Interviewer: The target is human phosphatidylinositol 4-phosphate 3-kinase C2 domain-containing subunit alpha.

Target sequence: SNADEPILSFSPKTYSFRQDGRIKEVSVFTYHKKYNPDKHYIYVVRILREGQIEPSFVFRTFDEFQELHNKLSIIFPLWKLPGFPNRMVLGRTHIKDVAAKRKIELNSYLQSLMNASTDVAECDLVCTFFHPLLRDEKAEGIA

Starting binder: RRRRRRSAVERFEEEIERIMEEDLDESVKRFLRMILRIVRFLRSDNGGGDEDDEEDDEEFIKAFRELIKEAIKEYRERKRQ

The two are predicted to dock like this:
Amino acid sequence: SNADEPILSFSPKTYSFRQDGRIKEVSVFTYHKKYNPDKHYIYVVRILREGQIEPSFVFRTFDEFQELHNKLSIIFPLWKLPGFPNRMVLGRTHIKDVAAKRKIELNSYLQSLMNASTDVAECDLVCTFFHPLLRDEKAEGIA
Amino acid sequence: RRRRRRSAVERFEEEIERIMEEDLDESVKRFLRMILRIVRFLRSDNGGGDEDDEEDDEEFIKAFRELIKEAIKEYRERKRQ
Repeated sequence: SNADEPILSFSPKTYSFRQDGRIKEVSVFTYHKKYNPDKHYIYVVRILREGQIEPSFVFRTFDEFQELHNKLSIIFPLWKLPGFPNRMVLGRTHIKDVAAKRKIELNSYLQSLMNASTDVAECDLVCTFFHPLLRDEKAEGIA
Repeated sequence: RRRRRRSAVERFEEEIERIMEEDLDESVKRFLRMILRIVRFLRSDNGGGDEDDEEDDEEFIKAFRELIKEAIKEYRERKRQ
């Protein structure tokens, strides 16, 4: 059944900042190539939560950022979010250059999002986007 | 001959090991270990054969090296106070 369908397609359930703690700082810290299944880039998101001395990291693809933006646009239709980077890029040359530009643009997007009103910045959708996935826990050695 | 040349990740691992020999709080050492695991997770080792793999690895490792440098600097300043 679809009764408990997750708020983001790549997350197992919905989370709230009441449970996870508020984010003090977030950035798209870097990016790197991955080969499975095809060559693509993954973005490394650095998160510092309130009460933490050391940051943690989650790993998100451009498509996962795109889903976040699309769903925020549905939830907050009257509040204009910052422009989201263009998904379509002319030509396929210089995939690393596309990733480097996307890293900068996605970081700017996150800065604008987290500086938005509390209703937007602290909604469950945003919290769930930053909640660690299994891949993130394995990368950090928590799982 | 290539076996004698250390990869970007191996050089980073050796750098982290040297830093961890210093008198650092366990929380700082846990952070360094986490960073090393992330670098190993991200490194270009599984799809294989991109000619720029070492250069690309060095680029993302540089970001983590800078992060560690800042963290250690802040740690040392707190200890001085």

All structures and binding changes here are computed predictions, not laboratory measurements.

The first variant carries the binder mutations F31->N, D53->E, D57->T and L67->I. On the target, F31 touches E54 and P55, D53 binds K33 and Y35, D57 hydrogen-bonds to H32, and L67 rests on F29 and F57. Is this predicted to be neutral?

Designer: No, it's highly detrimental. No reliable pose emerges, so contacts can't explain why. The starting design remains the baseline.

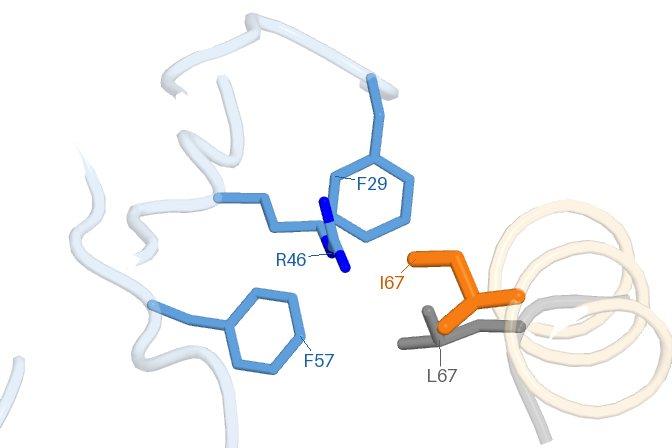
L67->I near target F29, R46 and F57, with the old side chain gray, the new one orange and the target blue. Throughout, dashed lines are the polar contacts of just the one model drawn; the text goes by what most predictions agree on, which may be fewer bonds.

Interviewer: Should D50->M, D53->I, E59->W and L67->V be avoided? Loop residue D50 pairs with target K39 and Y35, D53 with K33 and Y35, and E59 with K96, while L67 covers F29 and F57.

Designer: Yes, predicted binding drops sharply. M50 and I53 find no stable partners, W59 meets target Y31, and V67 keeps only F29. Removing acids that face lysines probably contributes.

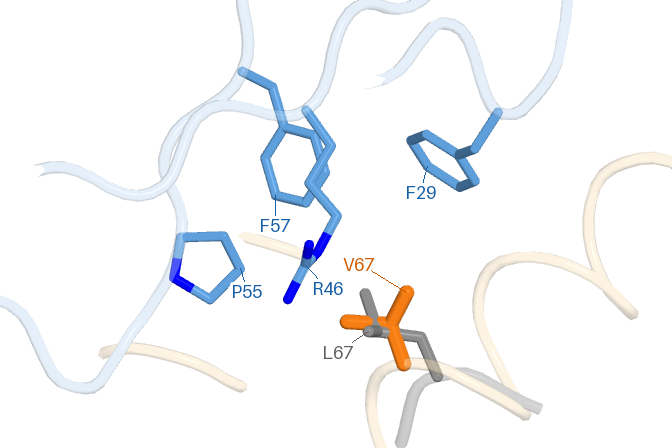
L67->V with target F29, R46, P55 and F57.

Interviewer: Binder F41, in helix 2, touches target K34, F59 and A139. R43 grazes H32, D56 pairs with K33 and K96, and D57 bonds to H32. Do F41->Y, R43->L, D56->E and D57->Y improve predicted binding?

Designer: No, they make it worse. Y41 leaves target F59 for K138 and A139, while L43 and Y57 lean on H32. E56 keeps the K33 salt bridge and bonds to the target's Y41, but loses the K96 bridge. Any of these shifts could matter.

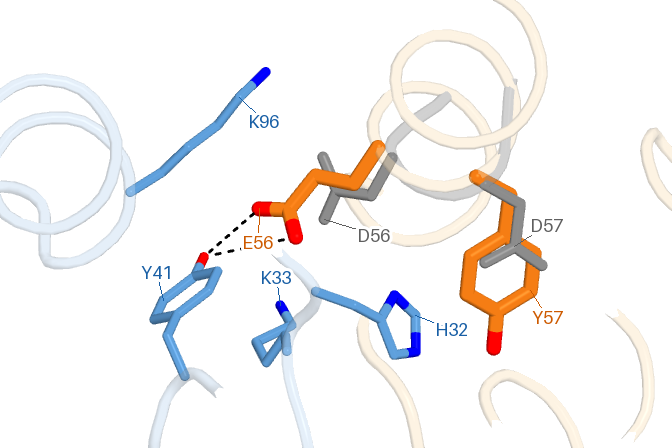
D56->E and D57->Y with target H32, K33, Y41 and K96.

Interviewer: Suppose the baseline acquires F31->W and G47->N. F31 lies against target E54 and P55, and loop residue G47 brushes Y35. Which way would predicted binding move?

Designer: Downward, most likely. W31 keeps both partners and adds a hydrogen bond to P55's backbone, while N47 has no lasting contact. The contacts don't explain the decline, though the loop may need glycine's flexibility.

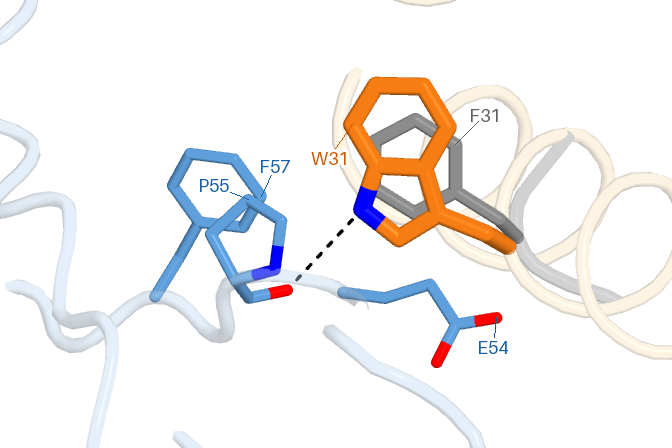
F31->W with target E54, P55 and F57.

Interviewer: Is F31->L with N46->Y neutral in the predictions? F31 meets target E54 and P55, and loop residue N46 hardly reaches Y35.

Designer: Yes, about neutral, so the baseline stands. L31 retains only P55, while Y46 settles against target H32 and Y35. Binder R30 gains a salt bridge to E54, but I35 and L67 leave target F57. Gains and losses may cancel.

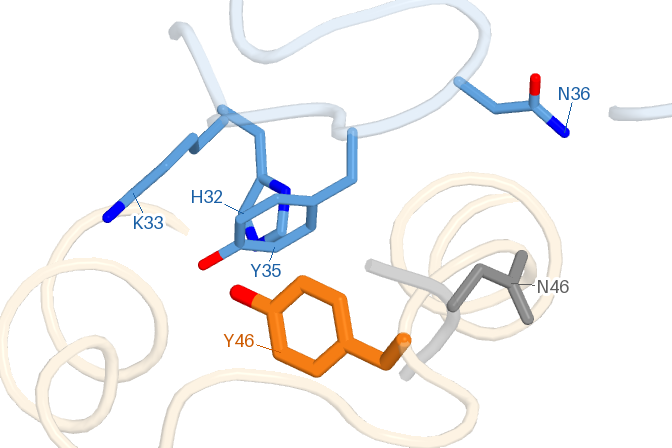
N46->Y with target H32, K33, Y35 and N36.

Interviewer: Should F31->L with F64->M be avoided? Besides F31's contacts with target E54 and P55, this affects helix 3, where F64 touches F29 and F57.

Designer: Yes, modelled binding falls. L31 again holds only P55, and M64 only F29. A flexible methionine may cover those target rings less well, though Y46 could have been masking a cost of L31 earlier.

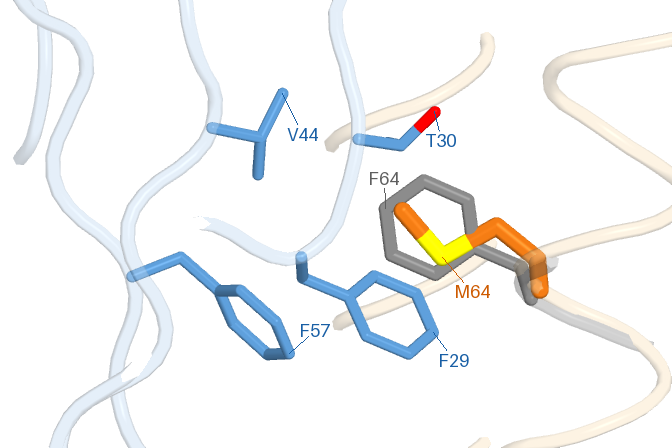
F64->M with target F29, T30, V44 and F57.

Interviewer: Do F41->L and S44->M improve binding? F41 sits on target F59 and A139 with a backbone bond to K34, and S44 skims H32 and K33.

Designer: No, the prediction is far worse. L41 touches K138 and A139 but loses F59 and K34, and M44 finds no steady partner. Leucine may be too small to span this site.

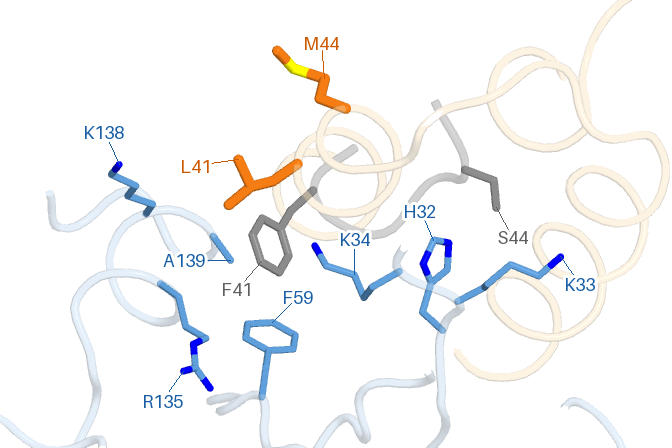
F41->L and S44->M with target H32, K33, K34, F59, R135, K138 and A139.

Interviewer: R37 lies along target E140 and G141, and D56 bridges to K33 and K96. If the baseline took R37->V and D56->P, where would binding go?

Designer: Steeply downward, the predictions suggest. V37 only grazes K138 and A139, P56 loses both lysines, and binder E59 lets go of K96. Proline removes a charge and may also distort helix 3.

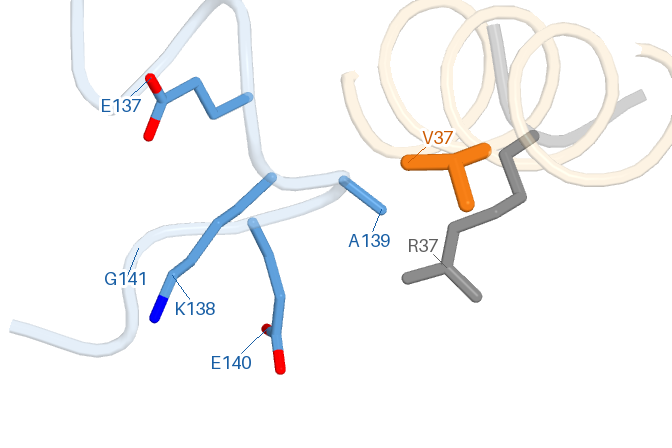
R37->V with target E137, K138, A139, E140 and G141.

Interviewer: Are F31->R, D57->E, A63->R and F64->L neutral together? F31 contacts target E54 and P55, D57 bonds to H32, A63 touches F29, and F64 touches F29 and F57.

Designer: No, they're predicted to be very harmful. R31 pairs with E54 but leaves P55, E57 loses H32, and L64 scarcely reaches F29. R63 contacts F29 and T30 but nears the like-charged target K103. Thinner hydrophobic packing and repulsion are both plausible causes.

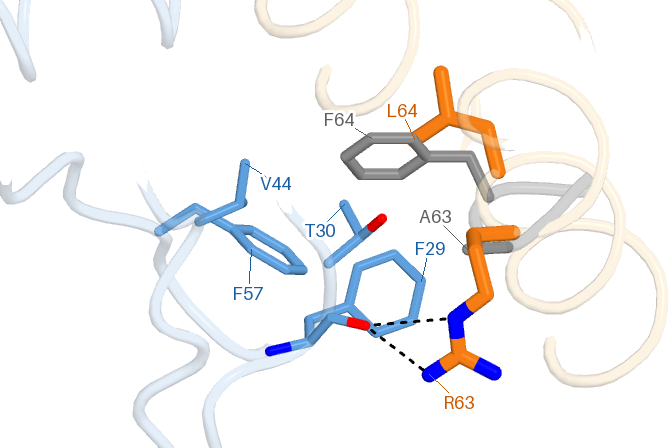
A63->R and F64->L with target F29, T30, V44 and F57.

Interviewer: Should D50->M with A63->I be avoided? D50 binds target K39 and Y35, and A63 sits against F29.

Designer: As a pair, yes, since computed binding drops. I63 adds target T30, but M50 loses both partners, and binder D53 and D57 lose hydrogen bonds. I suspect the missing loop acid outweighs the added packing.

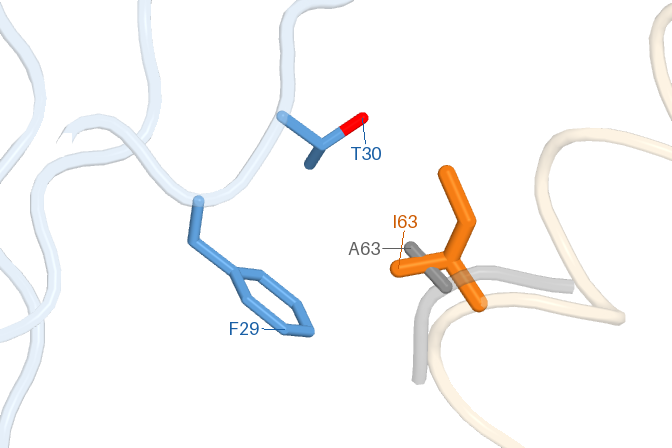
A63->I with target F29 and T30.

Interviewer: Do F41->W and F60->L improve binding? F41 contacts target K34, F59 and A139, and F60, in helix 3, rests on H32.

Designer: Yes, predicted binding improves, and this becomes the baseline. W41 keeps its partners and reaches target R135, while L60 still touches H32. Binder L42 and D45 gain hydrogen bonds to K34 and Y35, though D57 releases H32. The larger ring probably fills the site better, but L60 may share the credit.

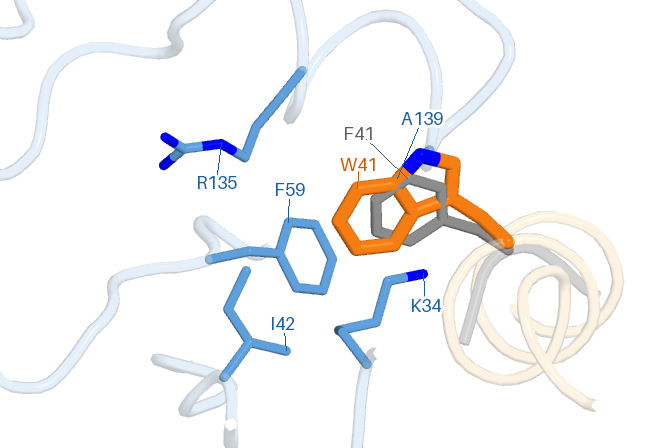
F41->W with target K34, I42, F59, R135 and A139.

Interviewer: Imagine this baseline gains F31->N and N46->A. F31 covers target E54 and P55, and N46 lightly brushes H32, K33 and Y35. Which way does predicted binding go?

Designer: Most likely down. N31 keeps only E54, A46 just grazes Y35, and binder I35 leaves target F57. A small polar side chain is probably a poor match for proline's nonpolar ring.

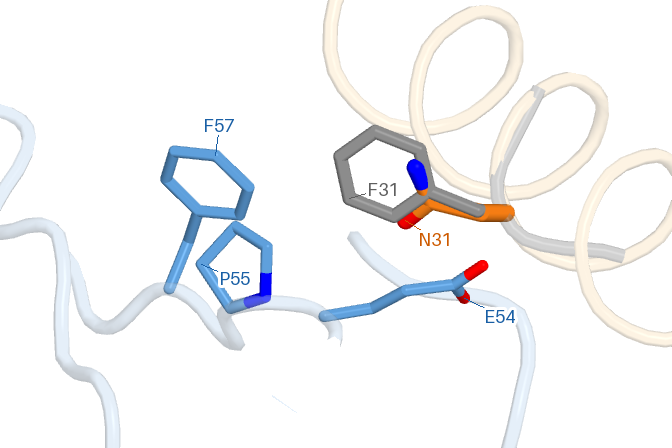
F31->N with target E54, P55 and F57.

Interviewer: Is L42->D with R78->F expected to be neutral? L42, in helix 2, nestles against target H32, V44 and F59, with backbone bonds to H32 and K34. R78 touches I53.

Designer: No, it's strongly detrimental. D42 forms a salt bridge with K34 but abandons the hydrophobic site, and F78 has no stable contact. That site likely rejects a charge, which is costly to bury.

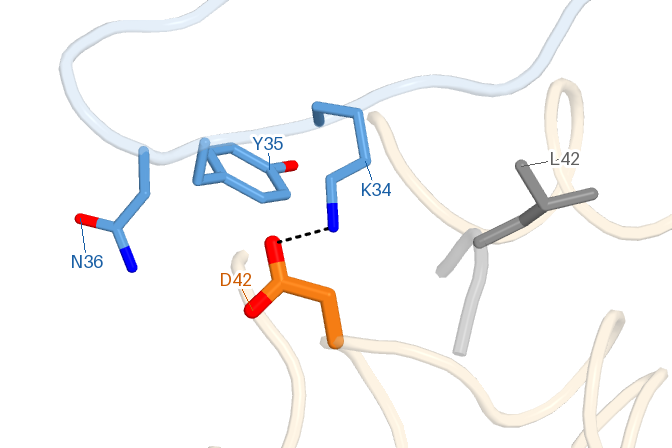
L42->D with target K34, Y35 and N36, the old binder laid onto the new pose.

Interviewer: Should L42->A, N46->S, D52->E and L60->F be avoided? L42 sits among target H32, V44 and F59. N46 skims H32, K33 and Y35, D52 grazes K33, and L60 touches H32.

Designer: Yes, predicted binding declines. S46 meets Y35, E52 pairs with K33, and the restored F60 spreads over T30, Y31, H32 and V44. But A42 keeps only H32, and binder W41 loses target R135. Extra contacts apparently fail to replace leucine's packing at 42.

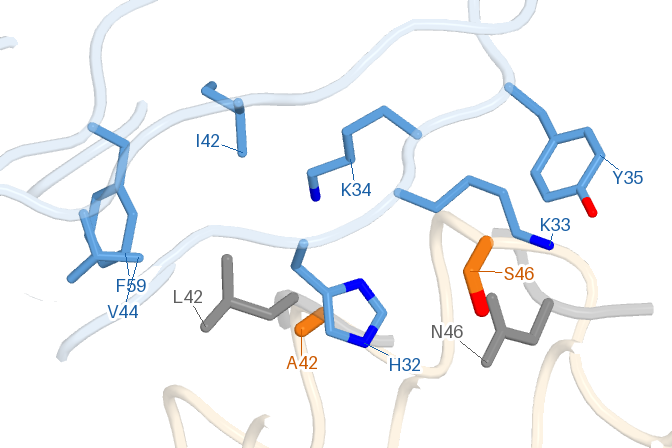
L42->A and N46->S with target H32, K33, K34, Y35, I42, V44 and F59.

Interviewer: Do V28->F, R37->N, A63->I and L67->F improve binding? V28 grazes target E54, and R37 lies along E140 and G141, bonding to E140's backbone. A63 touches F29, and L67 touches F29, R46 and F57.

Designer: Yes, the prediction improves, making this the baseline. F28 rests on E54, N37 preserves arginine's contacts, I63 adds T30, and F67 adds P55. Binder R78 gains a salt bridge to E54, though F64 leaves target F57. Larger nonpolar side chains probably cover this surface better, but no single mutation can be credited.

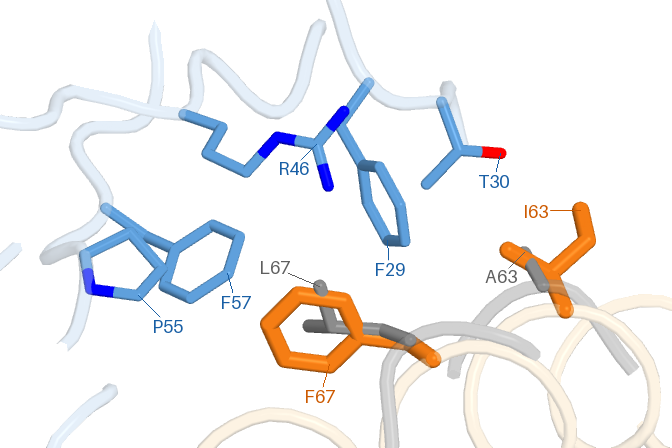
L67->F and A63->I with target F29, T30, R46, P55 and F57.

Interviewer: F31 touches target E54 and P55, I35 touches F57, W41 spans K34, F59, R135 and A139, and D50 binds K33, K39 and Y35. With F31->R, I35->V, W41->V and D50->E, where would binding move?

Designer: Far downward, by the predictions. R31 keeps only E54, V35 loses F57, and V41 gives up F59 and R135. E50 preserves both salt bridges, so lost hydrophobic packing seems the likelier cause.

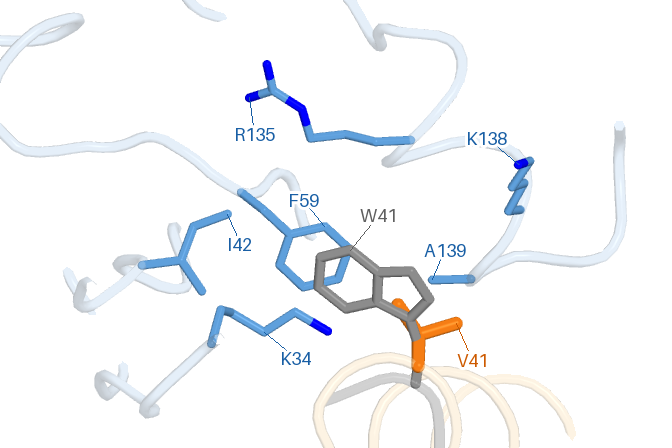
W41->V with target K34, I42, F59, R135, K138 and A139.

Interviewer: Which design comes out best overall?

Designer: The one carrying V28->F, R37->N, F41->W, F60->L, A63->I and L67->F. It is predicted to bind far better than the start, with a confidently modelled interface.

Its sequence: RRRRRRSAVERFEEEIERIMEEDLDESFKRFLRMILNIVRWLRSDNGGGDEDDEEDDEELIKIFREFIKEAIKEYRERKRQ

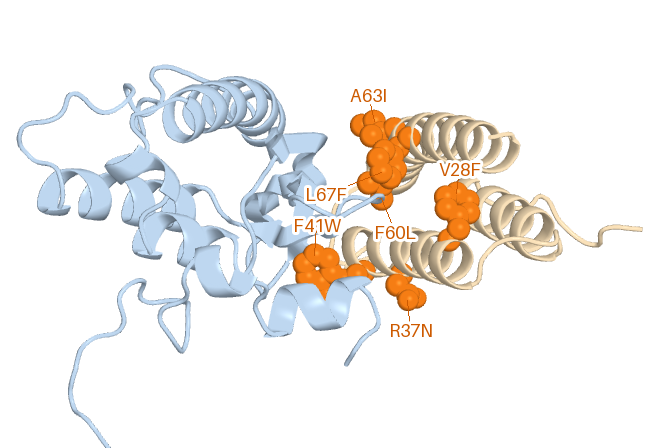
The final complex, with the target pale blue, the binder pale orange and side chains that differ from the start as orange spheres.

Interviewer: What does this target want from a binder?

Designer: The predictions favor broad hydrophobic coverage of its strands, flanked by acids. Most mutations come in groups, so individual preferences are inferences.

In binder helix 2, they favor tryptophan at 41, reaching target F59 and R135, and leucine at 42, against H32, V44 and F59. Nonpolar M34, I35 and I38 cover target F57, with F28 on E54 and F31 on E54 and P55. Asparagine at 37 suffices to bond to E140's backbone.

In helix 3, they favor L60 against target H32 and bulky I63, F64 and F67 around F29. Binder acids D45, D50, D53, D56 and E59 complement the target's K33, K34, K39 and K96, while R78 pairs with E54.

They disfavor shrinking binder positions 41, 42 or 64, putting polar or charged residues at 31 or 42, swapping lysine-facing acids for nonpolar residues, and placing proline at 56. A new salt bridge seems poor compensation for lost hydrophobic packing.